Antibody Fv variants against the ribonuclease P protein component

The Fv covered a surface of the Synechococcus sp. ribonuclease P protein component that spanned strands bearing basic side chains, proline-containing loops and a helix rich in acidic and polar residues.

Target sequence: MALPRCHRLRQRDRFPALYRGGRKLSTPSLLLRWLPQAEIESVNESRFAIVISLKVHKRAVRRNRLRRRLQAALLRLRDRLRPGFDGLLTVKPGLDLDTSTSQFLQELEDLLTRAEIIHGRQ

Starting Fv: VH: EVQLVQSGAEVKKPGESLKISCKGSGYNFTRHDIGWVRQMPGKGLEWMGYILPLTGGSRYSEKFKVQVTISADKSISTAYLQWSSLKASDTAMYYCARDGETEGGYNVLDVWGQGTLVTVSS VL: DIVMTQTPLSLSVTPGQPASISCRSSQSLVFDDGTNLLHWYLQKPGQSPQLLIYEASNRFSGVPDRFSGSGSGTDFTLKISRVEAEDVGVYYCMQQYSVPPTFGQGTKVEIK

The two are predicted to dock like this:
Amino acid sequence: MALPRCHRLRQRDRFPALYRGGRKLSTPSLLLRWLPQAEIESVNESRFAIVISLKVHKRAVRRNRLRRRLQAALLRLRDRLRPGFDGLLTVKPGLDLDTSTSQFLQELEDLLTRAEIIHGRQ
Amino acid sequence: EVQLVQSGAEVKKPGESLKISCKGSGYNFTRHDIGWVRQMPGKGLEWMGYILPLTGGSRYSEKFKVQVTISADKSISTAYLQWSSLKASDTAMYYCARDGETEGGYNVLDVWGQGTLVTVSS
Amino acid sequence: DIVMTQTPLSLSVTPGQPASISCRSSQSLVFDDGTNLLHWYLQKPGQSPQLLIYEASNRFSGVPDRFSGSGSGTDFTLKISRVEAEDVGVYYCMQQYSVPPTFGQGTKVEIK
Repeated sequence: MALPRCHRLRQRDRFPALYRGGRKLSTPSLLLRWLPQAEIESVNESRFAIVISLKVHKRAVRRNRLRRRLQAALLRLRDRLRPGFDGLLTVKPGLDLDTSTSQFLQELEDLLTRAEIIHGRQ
Repeated sequence: EVQLVQSGAEVKKPGESLKISCKGSGYNFTRHDIGWVRQMPGKGLEWMGYILPLTGGSRYSEKFKVQVTISADKSISTAYLQWSSLKASDTAMYYCARDGETEGGYNVLDVWGQGTLVTVSS
Repeated sequence: DIVMTQTPLSLSVTPGQPASISCRSSQSLVFDDGTNLLHWYLQKPGQSPQLLIYEASNRFSGVPDRFSGSGSGTDFTLKISRVEAEDVGVYYCMQQYSVPPTFGQGTKVEIK
């Protein structure tokens, strides 16, 4: 399923900041870039964009299947998300194209815990 | 102070099972993946797979996917490599290595165990 | 899988002389921020591998400054400015750009 609007990073001016100066953490299949949200005086839900390049797969239908699985994994962690971050999740080349939502969840939970973007288990 | 200590050398016969261990100390065991690397006698290094100690997720290179099981017990800071039925071709040195974080947020196998020699012969 | 090719496979060096090892990957190892995800290891006789250079050019903690790494994309070089007896062993390049990580075949460095 697609991310709810409150969790979608749609602000085009945030992408250059995240690529240029975002903090980074990696697992074997994923790279996370993140920063505190620019809205200092208000705290919104953390927002994410998912990046899957042609280096992962040339066919859009395959990239979109991976995107939807990663979105579903992120939604399973929704209640544990700390607010106030903007993040880019990049799928790295060499990923097994049959990676399931459950496999993404295991790696994403590890990654977001290391980044301190999620709480421990509820 | 960061150390990975592996279980001792093993001499086994074909068809026997084996589980070797890798204990981490001096760091938070769940904050880093553990990879396993094989070195056949007189040969180079081959990455086998990894374990995410926090979640128990594992991934394998295609070559080793059905040959071994990688697991961890985070309560005792230990990762495992296991065969259900050894073959003579499994004779090799086996290393565990910690997947450390670079300043740039990428990964590198920075701390290695001392190795476990497994000898499989009739 | 990304194939890593080292040359030479064997190197015999007079003590105090320089040594150079080449590593070539079948694909670019440059990630989207310009970082080369290529590492160098030394395995001394009877020991486990030890990290020397990470991300193509950064010396790991405790590694002498006679070791340097360079290169980008698909072509990488490890240099030892003056080889010492303790530098004997097998040198490996390794990529962590994509899964699975892969190693070069190794370059055995000996003192002649």

All structures and outcomes here came from computation, and none was measured experimentally. Numbering is sequential along each chain, and binder residues are marked VH or VL. Each variant was built on and compared with the best design so far, called the reference.

1. VL F31L and VL D32L, both in CDR-L1, together ranked far worse than the starting design. VL F31 had rested against target L31 and K92, and VL D32 had formed a salt bridge with target R33. The variant could not be placed reliably on the target, and the loss of the ring could not be separated from that of the charge.

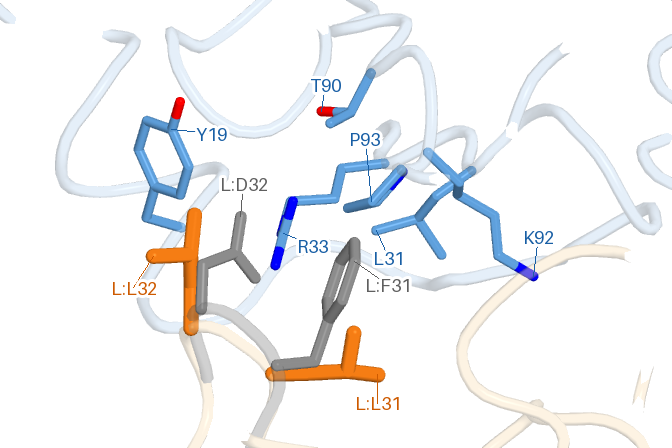
VL F31L and D32L, laid onto the reference pose near target L31, R33 and K92, with old side chains gray, new ones orange and target residues blue. Dashes in these pictures mark polar contacts in a single prediction; the text counts only contacts that most of the models share.

2. VL D32V alone came out behind in the prediction. Valine could not maintain the salt bridge to target R33 and lay against target Y19 instead, with the Fv in a different pose. A small hydrophobic contact was apparently a poor substitute for an acid beside this basic patch.

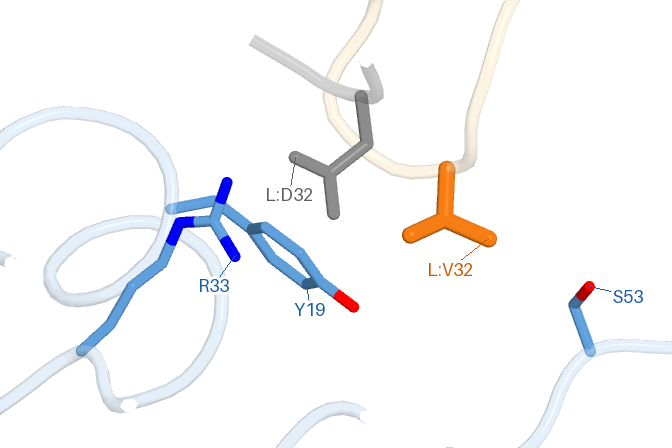
VL D32V with target Y19, R33 and S53.

3. VH P53V in CDR-H2 and VH E103L in CDR-H3 ranked better, and this variant became the reference. Neither position held a consistent contact with the target before or after, so the contacts did not explain the gain.

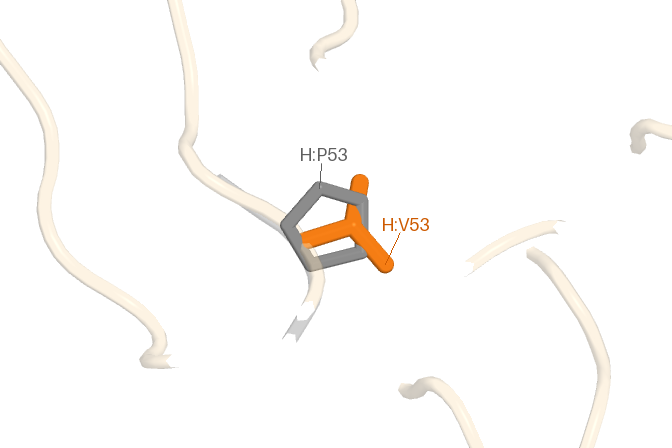
VH P53V, with no target residue near enough to draw.

4. VH Y50M in CDR-H2 with VL V30Y in CDR-L1 left the ranking essentially unchanged and was not kept. Methionine preserved the packing against target P28 but lacked the tyrosine's hydrogen bond to target E107. VL position 30 only grazed target K55 with either side chain. New contacts from VH R59 to target Q103 and E107 may have made up for the missing bond.

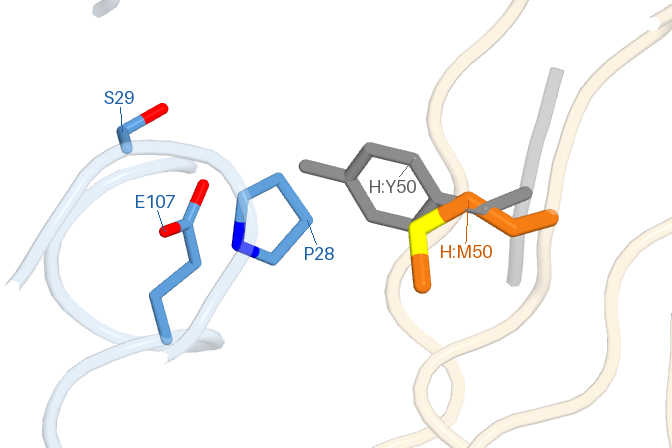
VH Y50M with target P28, S29 and E107.

5. VH T55S in CDR-H2 and VH G105D in CDR-H3 were predicted to weaken binding greatly. VH T55 had hydrogen-bonded to the backbone of target Q106 and packed against target Q106 and E109, while VH G105 had paired backbone to backbone with target S26. No dependable pose emerged to show which attachment had suffered.

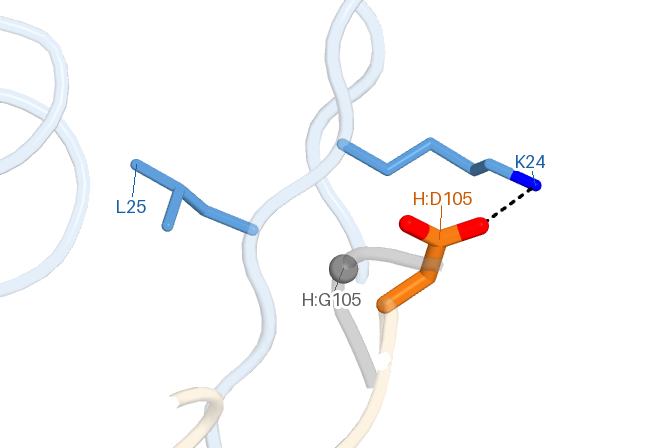
VH G105D with target K24 and L25.

6. VH D33S in CDR-H1 and VH G104S in CDR-H3 came out ahead in the prediction, and both were carried forward. VH D33 had sat close to another acid, target D110, whereas the serine made no lasting contact. VH position 104 still only brushed target K24. Relief of charge repulsion was a plausible cause, though neither edit was tested alone. Elsewhere, VH R59 regained a hydrogen bond to target T99, and VH L52 lost its packing against target Q106.

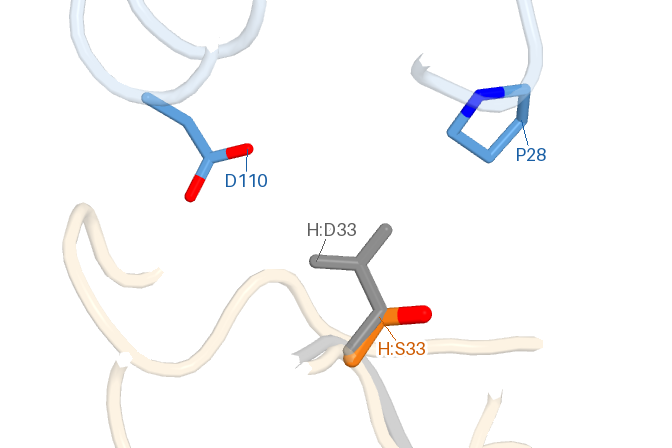
VH D33S with target P28 and D110.

7. With VH Y50V and VH L52W in CDR-H2, the design ranked far worse. The valine no longer reached target P28, which the tryptophan now covered along with target E107. VH T55 lost its bond to the target Q106 backbone and its packing against target E109, and VH R59 lost its bond to target T99. Moving the bulk between these positions may have unseated the loop.

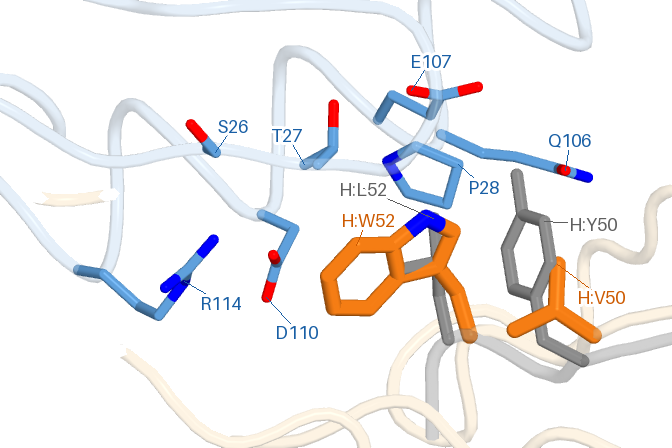
VH Y50V and L52W with target P28, Q106, E107 and D110.

8. VH G57F in CDR-H2 and VL N58K in CDR-L2 ranked worse. The phenylalanine lay against target Q103 and Q106, where glycine had made almost no contact, and VL position 58 stayed out of the interface. The hydrogen bond from VH T55 switched from the backbone of target Q106 to its side chain, suggesting that the added ring disturbed the loop's fit.

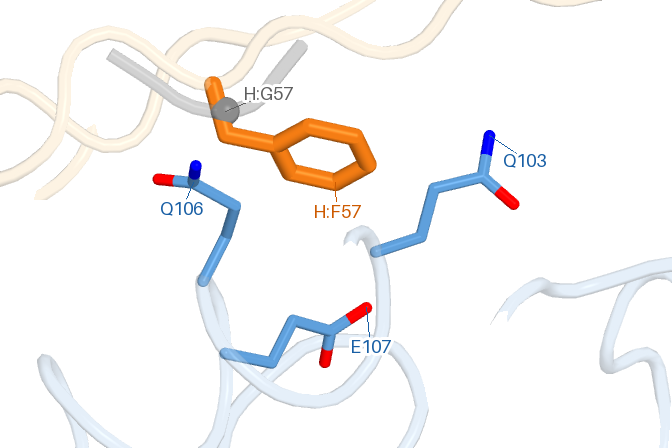
VH G57F with target Q103, Q106 and E107.

9. The CDR-H2 pair VH T55F and VH G57Q fell far behind in the prediction. The phenylalanine spread over target E109, D110, T113 and R121, and the glutamine hydrogen-bonded to target Q106. However, the threonine's bond to the target Q106 backbone disappeared, as did those from VH G105 and N107 to the target S26 backbone. The new contacts seemed to be worth less than these bonds.

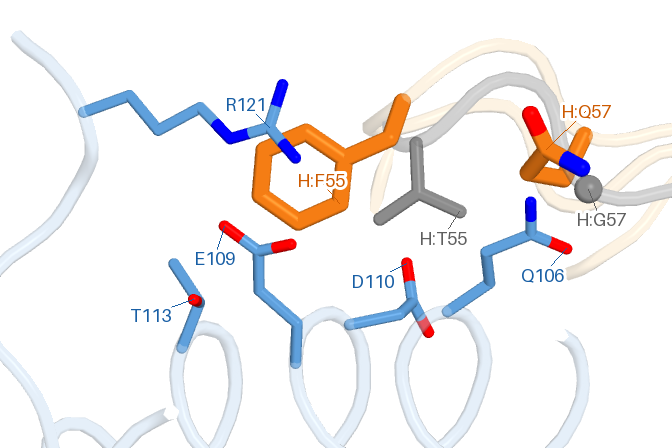
VH T55F and G57Q with target Q106, E109, D110, T113 and R121.

10. VL F31E in CDR-L1 and VL P101W in CDR-L3 ranked about level with the reference and were not adopted. The glutamate gave up the ring's packing against target L31 and K92, and the salt bridge from VL D32 to target R33 was lost. The tryptophan made a new contact with target P28, which may have offset those losses.

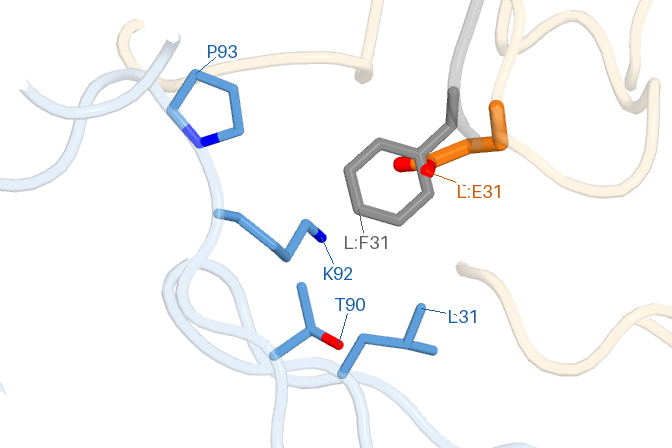
VL F31E with target L31, T90, K92 and P93.

11. VL F31L, combined with VL V99Y in CDR-L3, was predicted to weaken binding sharply. The original residues had packed against target L31, K92 and P28, but the leucine merely skimmed target P93, and the tyrosine target G94. VH T55 and R59 also lost polar contacts. New salt bridges from the CDR-L1 acids evidently did not compensate.

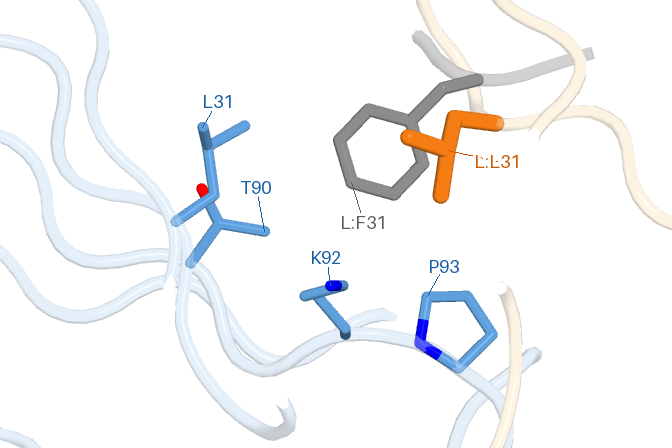
VL F31L with target L31, T90, K92 and P93.

12. VH G105Y and VH Y106K in CDR-H3 ranked far worse. In the reference, the glycine bonded to target S26 and the tyrosine leaned on target L31. The variant had no trustworthy pose, so crowding at the strand and loss of aromatic packing both remained possible causes.

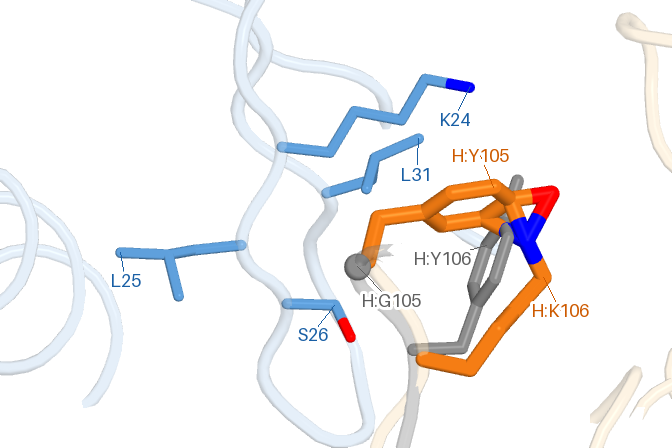
VH G105Y and Y106K with target K24, L25, S26 and L31.

13. VL D32T and VL D33T came out behind in the prediction. The aspartates had formed salt bridges with target R33 and K24, respectively, and the neutral threonines hardly reached those residues. As in variant 2, this patch appeared to prefer negative charge on CDR-L1.

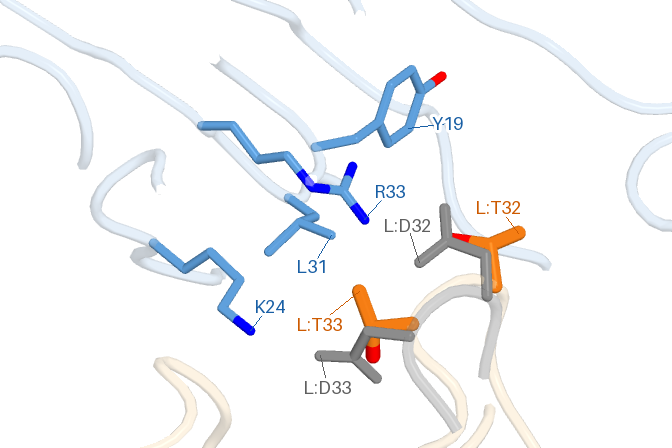
VL D32T and D33T with target Y19, K24, L31 and R33.

14. The single edit VH G105S ranked worse. Both hydrogen bonds from the glycine backbone to target S26 vanished, and the serine found no stable contact, although VL D33 gained a salt bridge to target R33. Even a small side chain probably hindered the close approach or backbone shape that glycine allowed.

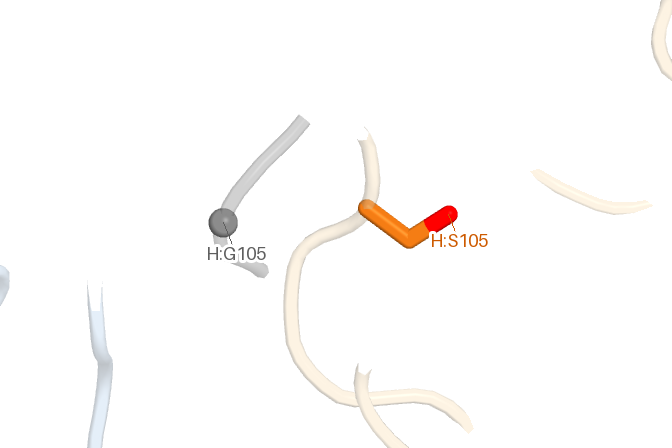
VH G105S, with the old binder laid onto the new pose and no target residue near enough to draw.

15. VL P100Y in CDR-L3 was predicted to strengthen binding and was carried into the reference. The proline had made no steady contact, whereas the tyrosine both packed against and hydrogen-bonded to target D96. A long side chain with a hydroxyl donor seemed well suited to this acidic loop residue. VH R59 also gained a salt bridge to target D96, and VL F31 and V99 added packing against target T90 and S29, respectively.

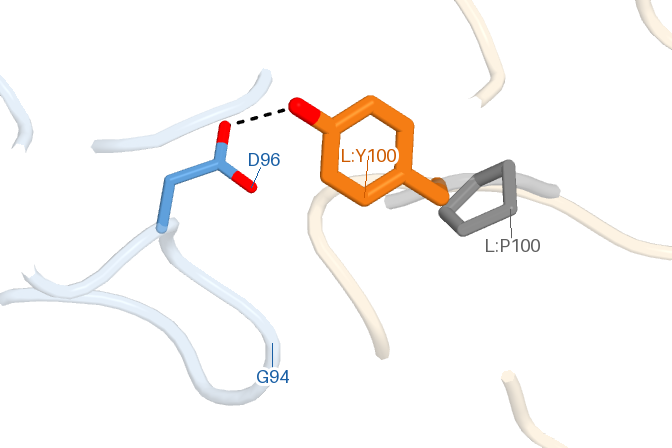
VL P100Y with target G94 and D96.

16. VH G105D, this time alone, ranked worse. The aspartate lost both bonds to target S26 and only grazed target K24, forming no salt bridge. This supported the inference that the position needed glycine's lack of a side chain.

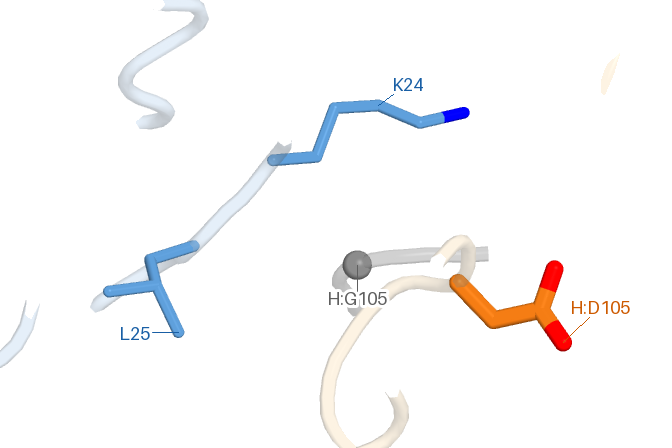
VH G105D with target K24 and L25.

17. VH L54V and VH G56Y in CDR-H2 came out behind in the prediction. The shorter valine met target D110 instead of target T113, and the tyrosine, like the glycine, scarcely touched target Q106. VH R31 traded packing against target R114 for a hydrogen bond to its backbone. VH G105 lost its backbone pairing with target S26, so part of the cost may have arisen away from the edits.

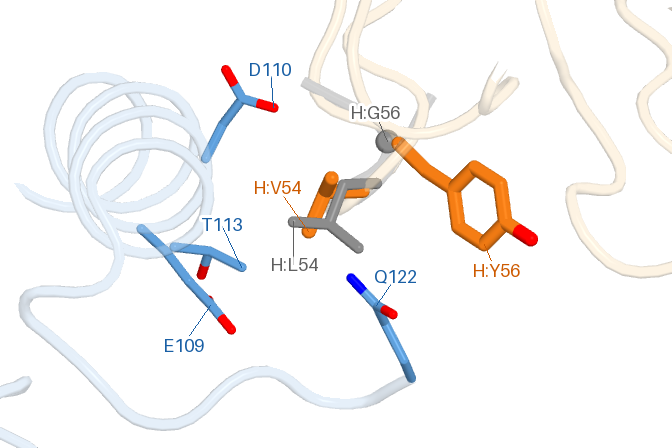
VH L54V and G56Y with target E109, D110, T113 and Q122.

The best design was variant 15, carrying VH D33S, P53V, E103L and G104S together with VL P100Y. It ranked far better than the start, and its interface was predicted with confidence.

Final Fv: VH: EVQLVQSGAEVKKPGESLKISCKGSGYNFTRHSIGWVRQMPGKGLEWMGYILVLTGGSRYSEKFKVQVTISADKSISTAYLQWSSLKASDTAMYYCARDGETLSGYNVLDVWGQGTLVTVSS VL: DIVMTQTPLSLSVTPGQPASISCRSSQSLVFDDGTNLLHWYLQKPGQSPQLLIYEASNRFSGVPDRFSGSGSGTDFTLKISRVEAEDVGVYYCMQQYSVYPTFGQGTKVEIK

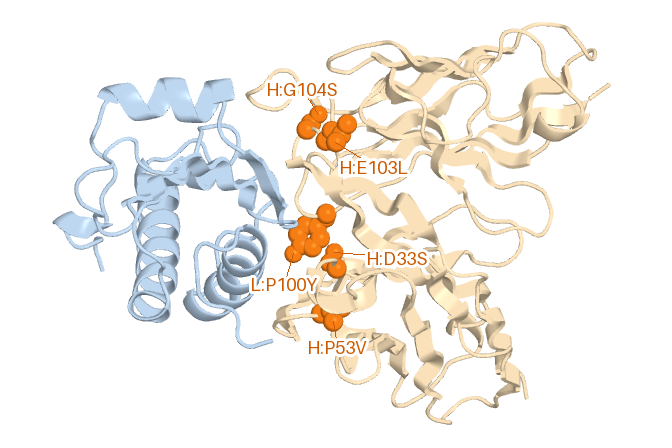
The whole final complex, with the target pale blue, the binder pale orange and side chains that differ from the start as orange spheres.

The predictions favored a binder anchored to the target's backbone in two places: glycine at VH 105 against target S26, and threonine at VH 55 against target Q106, although the latter was never edited alone. They also favored matched charges, with aspartates at VL 32 and 33 facing target R33 and K24 and, less certainly, a neutral residue at VH 33 near target D110. Tyrosine at VL 100, reaching target D96, was the one gain traced to a single edit. VH R59 paired with target D96 and E107, while VH Y50 and VL F31 supplied packing against target P28 and L31, though each ring was replaced once without net cost in a paired edit. The changes to avoid, by these predictions, were a side chain at VH 105, neutral replacements for the CDR-L1 acids, and new aromatic bulk in CDR-H2, which in paired edits repeatedly coincided with lost backbone hydrogen bonds.